Q: The target is the endoribonuclease YbeY from a Myxococcales bacterium. Its surface mixes oily side chains with charged and polar ones, so a nanobody must cover the former without stranding the latter away from water. Residues are numbered sequentially along each chain, not by an antibody scheme.

Target: MSIEIQNRQRRVVGFNTAALRQRAQLIDEAAHTTDQMVCVTLISDARIHQLNHDYRGYDKPTDVLSFAQNEGEYAELNNEILGDVLISMETAKRQCSKPSLLDEVTHLLIHGVLHLQGHDHQEDEEAQVMHDEETRIWAAIRSQQSD

Starting nanobody: DVQLVESGGGLVQAGGSLRLSCAASGFDFSSISMYWGRQAPGKGREWVSGINLEVGVKAYASSVKGRFTISRDNAKNTLYLQMNNLKPEDTALYYCVKYEPPGPGDSPVIRVESYWGQGTQVTVSS

A: All structures and binding effects here are computed, and none is tested experimentally. Each variant mutates the template, meaning the best nanobody so far. The starting one has no reliably modelled position on YbeY.

Q: Before I order Tyr99Val, Val109Asn and Ile110Ser, all in CDR3, do they hurt binding?

A: Yes, predicted binding suffers. The loop gives up hydrophobic bulk, but neither version docks convincingly, so no contact explains the loss.

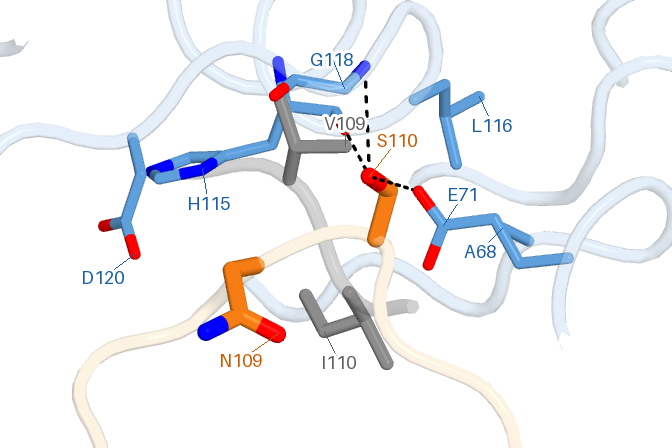
Ile110Ser and Val109Asn near target Ala68, Glu71 and His115, with the old binder laid onto the new pose; old side chains are gray, new ones orange and target residues blue. Here and below, any dashes link polar atoms that lie close in one sampled model; some don't hold up in repeat predictions, and the text doesn't count them.

Q: How does a CDR3 variant with Gly105Trp, Pro108Gly and Ser114Lys compare with the template?

A: It is predicted to bind more weakly. Exchanging glycine and proline alters a loop's flexibility, but the placement stays too uncertain to identify a cause.

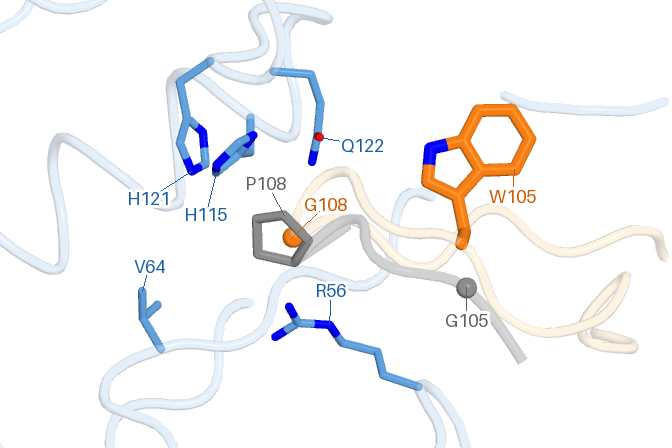
Pro108Gly and Gly105Trp, with target Arg56, His115 and His121.

Q: Tighter, looser or the same for Lys58Tyr in CDR2, with Gly103Leu and Arg111Asp in CDR3?

A: Looser, by prediction. The nanobody becomes more negative, though there is still no trustworthy interface to interpret.

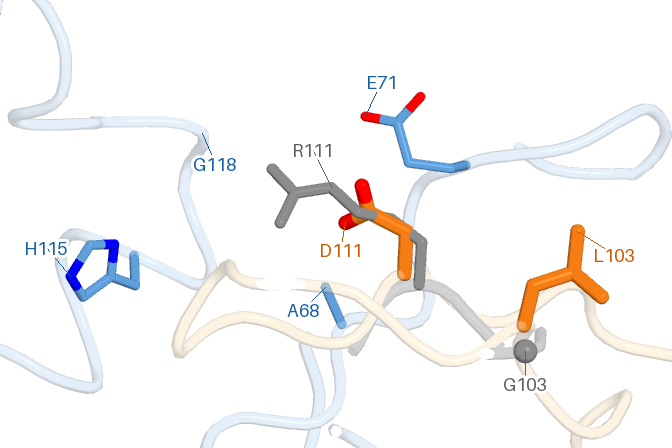
Arg111Asp and Gly103Leu, with target Ala68, Glu71 and His115.

Q: Are Tyr35Gln in CDR1, Ala59Val in CDR2 and Ser107Thr in CDR3 a gain or a loss?

A: Seemingly a loss in modelled binding. An aromatic ring goes and small residues grow, with the docking still unresolved.

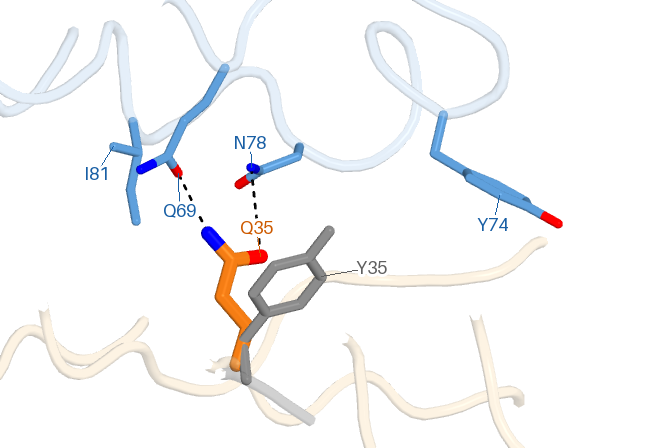
Tyr35Gln, with target Gln69, Asn78 and Ile81.

Q: Would Val57Phe in CDR2, with Tyr99Val and Asp106Gln in CDR3, hurt binding?

A: No, the prediction is essentially neutral. No dependable binding mode emerges, and the starting sequence remains the template.

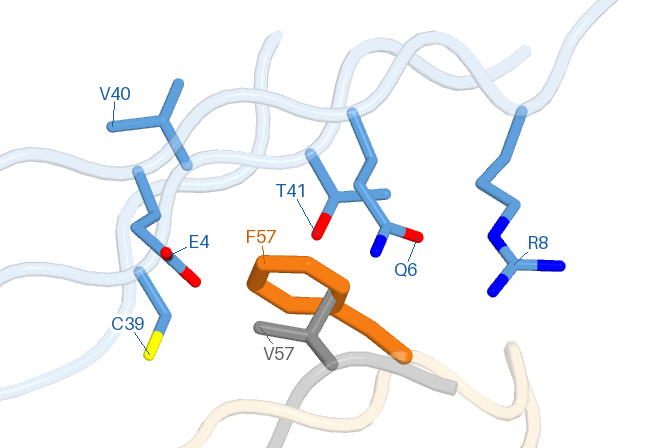
Val57Phe, with target Gln6, Arg8 and Thr41.

Q: Describe binding with Glu54Leu in CDR2 and Gly103Arg in CDR3.

A: It is predicted to be far tighter, and this variant becomes the template. A defined complex appears, with the binder's Leu54 nestled against target Leu51, Tyr55 and Phe67. Burying glutamate in that oily patch would be costly, whereas leucine suits it. The binder's Arg103 finds no consistent partner, so leucine is the likelier cause, although the pair is not separated.

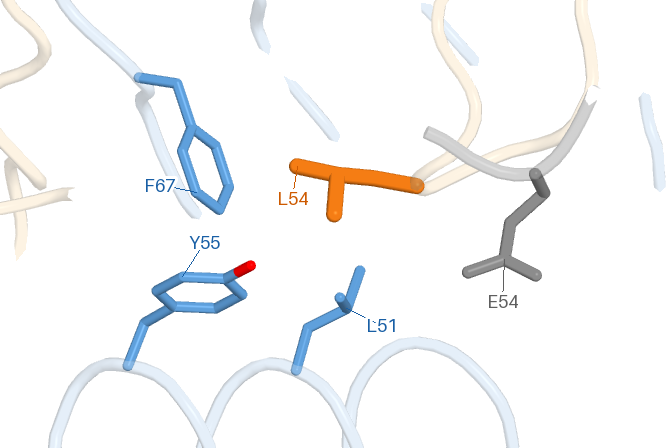
Glu54Leu, with target Leu51, Tyr55 and Phe67 and the old binder laid onto the new pose.

Q: What is the verdict on Arg111Lys and Glu113Asn in CDR3?

A: Looser in the model. The binder's Arg111 forms a salt bridge with target Glu71; lysine keeps the contact but not the bridge. Binder position 113 only grazes target Glu71 and Gly72 either way. The lost bridge may contribute, but neither mutation is isolated.

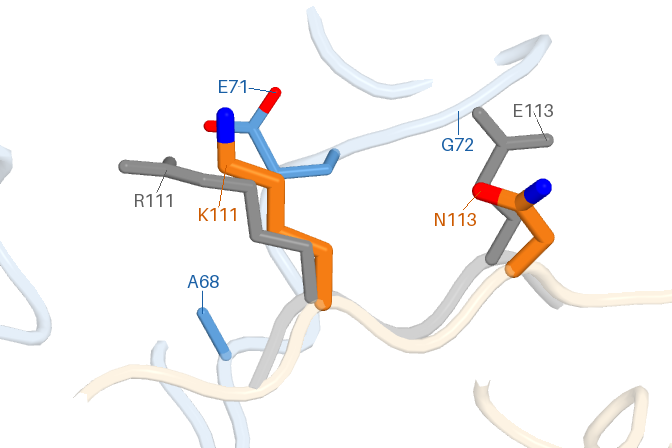
Arg111Lys and Glu113Asn, with target Ala68, Glu71 and Gly72.

Q: Gain or loss for Leu54Phe in CDR2, with Gly105Asp and Arg111Met in CDR3?

A: Seemingly a large loss in predicted binding, and the docking becomes unreliable. Phenylalanine may be too bulky for leucine's place against target Leu51, Tyr55 and Phe67. But methionine also cannot pair with the charge on target Glu71, and aspartate replaces a flexible glycine that skims target Tyr55 and Arg56.

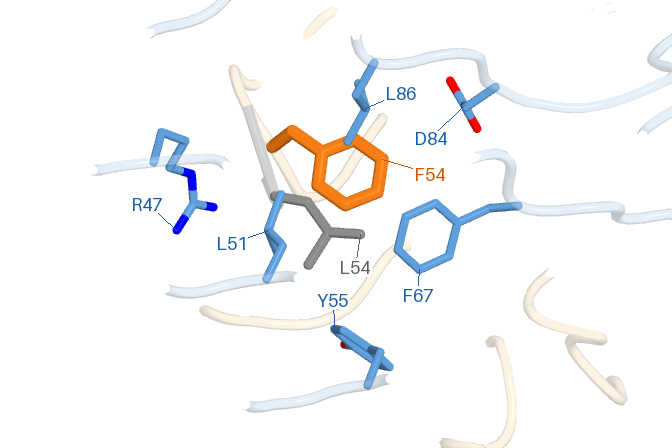
Leu54Phe, with target Leu51, Tyr55, Phe67 and Leu86.

Q: Before I order Val57Thr in CDR2 with Gly105Pro in CDR3, does binding suffer?

A: Yes, severely, according to the prediction, with no settled complex left. The binder's Val57 rests against target Gln6 and Arg8, and threonine puts a hydroxyl into that contact. Proline restricts the backbone near target Tyr55 and Arg56. Either could be responsible.

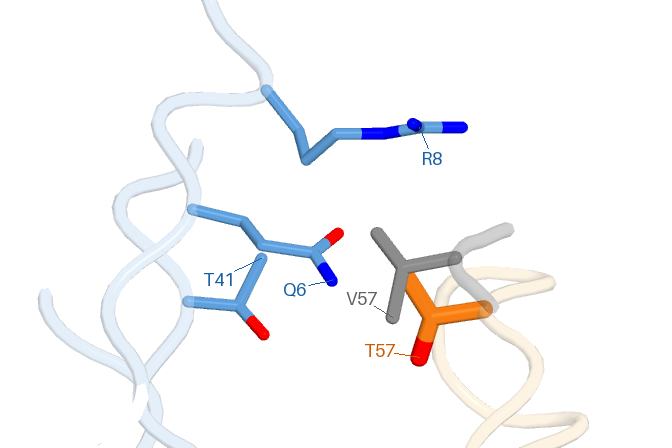
Val57Thr, with target Gln6, Arg8 and Thr41.

Q: How does the CDR3 pair Pro108Tyr and Val109Asn compare with the template?

A: It is expected to bind far more weakly, and its placement turns uncertain. The binder's Pro108 lies against target His115 and His121, and its Val109 against target Ser66 and His115. A large ring and a polar amide plausibly fit worse than these compact, nonpolar residues.

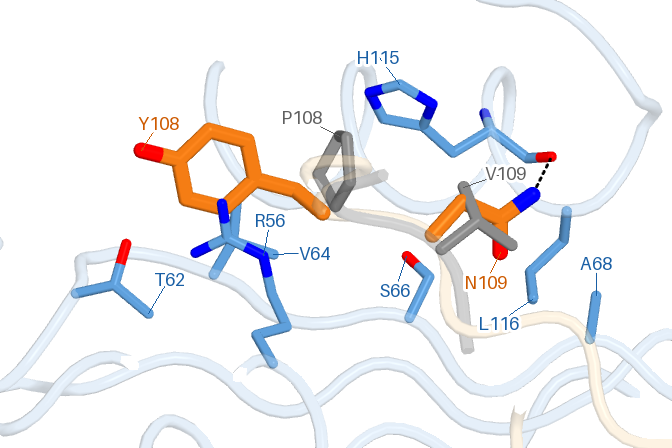
Pro108Tyr and Val109Asn, with target Arg56, Ser66 and His115.

Q: Tighter, looser or the same with Val57Ala in CDR2 and Pro102Asn in CDR3?

A: Looser, as computed. Alanine keeps valine's contacts with target Gln6 and Arg8 and adds Thr41, while asparagine loses proline's contact with target Tyr55. The hydrogen bond to target Arg8 shifts from the backbone of binder Gly56 to that of Val55. Binder Ile32 and Ser33 gain contacts, but Trp116 leaves target Glu80. These mixed changes offer no single explanation.

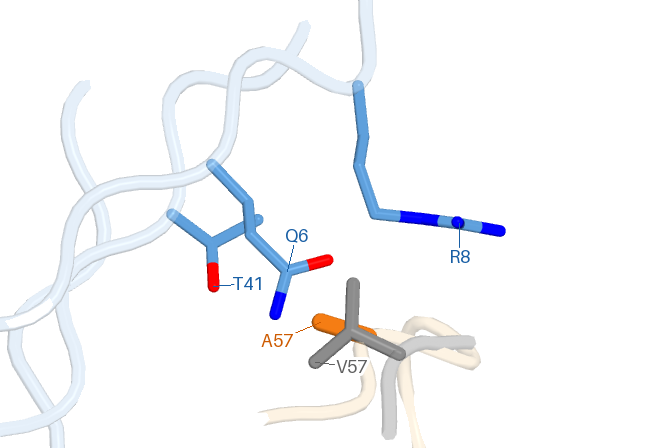
Val57Ala, with target Gln6, Arg8 and Thr41.

Q: Is Lys58Ile in CDR2, with Tyr99Leu and Arg111Lys in CDR3, a gain or a loss?

A: Seemingly a gain in predicted binding, and all three enter the template. Binder position 58 keeps its backbone hydrogen bond to target Gln6, and 99 still touches target Gln69. Lys111 again gives up the salt bridge to target Glu71, so that bridge appears dispensable, and binder Val109 loses contact with target Ser66. The contacts do not explain the improvement, though isoleucine's preference for extended backbone might help.

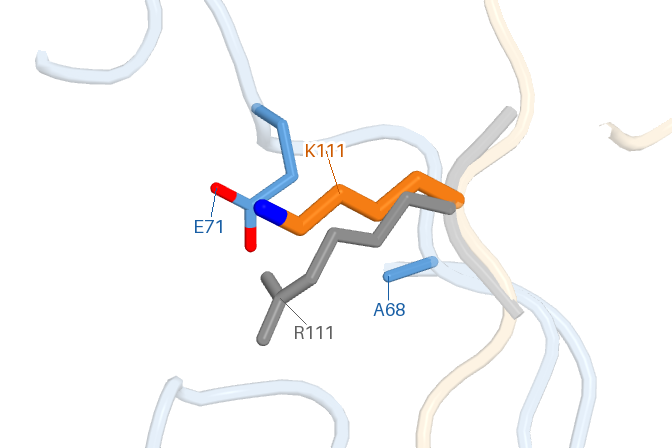
Arg111Lys, with target Ala68 and Glu71.

Q: Would Leu54Phe in CDR2, with Ile110Tyr and Val112Ile in CDR3, hurt binding?

A: Yes, predicted binding suffers greatly and the docking is no longer credible. The binder's Ile110 pairs its backbone with target Ser66 and Ala68, and Val112 with Ala68, like neighboring strands in a sheet. Their side chains, like Leu54's, touch target Phe67. Enlarging all three may crowd that ring and pry the backbones apart.

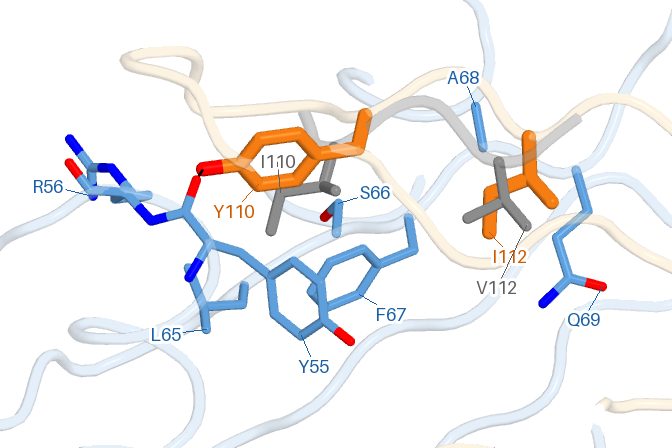
Ile110Tyr and Val112Ile, with target Tyr55, Ser66, Phe67 and Ala68.

Q: Describe binding with Leu53Arg and Val55Ser in CDR2, plus Leu99Ile in CDR3.

A: It is predicted to be much weaker, with no well-defined complex. Serine removes valine's nonpolar cover from target Thr41 and Leu86. Arginine brings positive charge to where leucine brushes target Arg47, and isoleucine changes the shape presented to target Gln69. The first two look chemically unfavorable, but their shares are unknown.

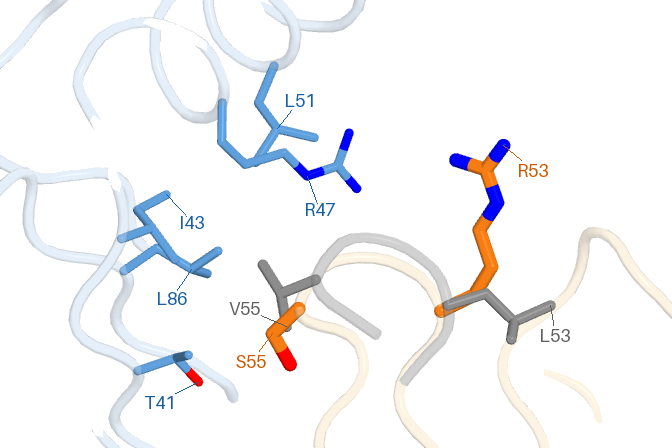
Val55Ser and Leu53Arg, with target Thr41, Arg47 and Leu86.

Q: Your verdict on Gly56Asp in CDR2, with Pro102Gln and Glu113Asn in CDR3?

A: Tighter, by prediction, so this becomes the template. The binder's Asp56 retains the backbone hydrogen bond to target Arg8 and adds a salt bridge to target Arg47. Gln102 largely gives up proline's contacts with target Tyr55 and Phe67, but binder Pro101 takes them over. Binder Pro104 leaves target Tyr55, Val112 settles against target Ala68, and position 113 still has no lasting partner. The new charge pair is a plausible cause, though not an isolated one.

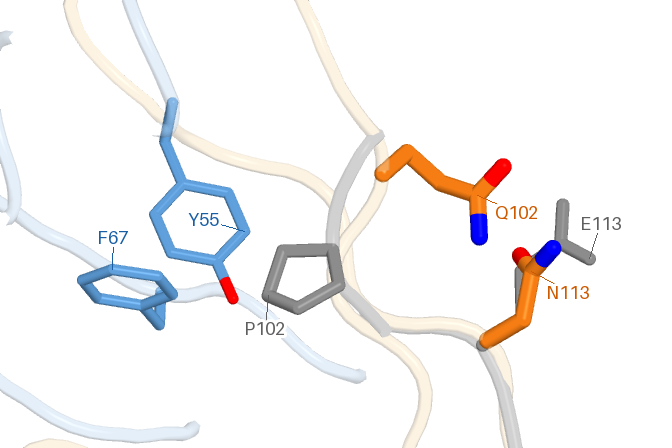
Glu113Asn and Pro102Gln, with target Tyr55 and Phe67.

Q: Gain or loss for Tyr35Arg in CDR1, Asn52Thr in CDR2 and Pro108Arg in CDR3?

A: Seemingly a large loss in modelled binding. The binder's Arg35 gains a salt bridge to target Asp84, and Arg108, replacing a lightly touching proline, gains one to target Asp63. However, Tyr35's hydrogen bond to target Glu80 and Asn52's to target Asp84 disappear. Framework Arg45 also lets go of target Leu77 and Glu80, and Trp47 of target Cys39. The new contacts apparently cannot repay that disruption.

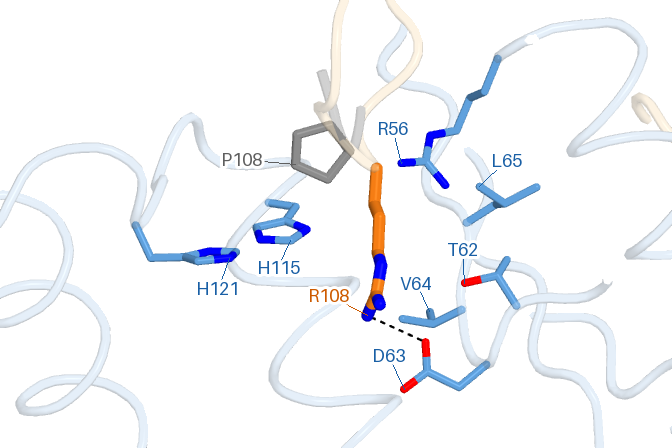
Pro108Arg, with target Arg56, Asp63 and His115.

Q: Which design is best overall?

A: The template carrying Glu54Leu, Gly56Asp, Lys58Ile, Tyr99Leu, Pro102Gln, Gly103Arg, Arg111Lys and Glu113Asn. It has a confidently modelled interface and is predicted to bind far better than the start.

Final nanobody: DVQLVESGGGLVQAGGSLRLSCAASGFDFSSISMYWGRQAPGKGREWVSGINLLVDVIAYASSVKGRFTISRDNAKNTLYLQMNNLKPEDTALYYCVKLEPQRPGDSPVIKVNSYWGQGTQVTVSS

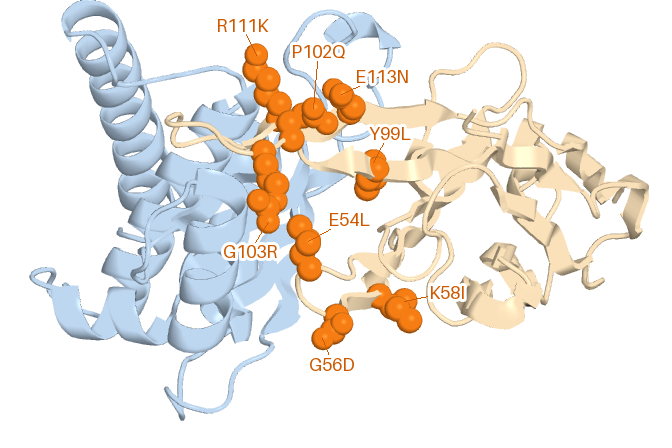
The final complex, with the target pale blue, the binder pale orange and side chains that differ from the start as orange spheres.

Q: What does this target want from a binder?

A: The predictions favor moderately sized hydrophobic side chains around target Tyr55 and Phe67, supplied by binder Leu54, Pro101, Ile110 and Val112, with the last two also pairing backbones with the target's strand. Binder Val55 covers target Thr41, Ile43 and Leu86, and Val109 meets target His115.

They also favor well-placed polar partners: binder Asp56 for target Arg47, Asn52 for target Asp84, and Tyr35 for target Glu80. Framework Trp47 and Trp116 extend the nonpolar contact toward target Ile81 and Leu77.

Since the mutations come in groups, the warnings are inferences: avoid extra bulk around target Phe67, polar replacements at binder 55 and 109, and new salt bridges that cost established hydrogen bonds and packing.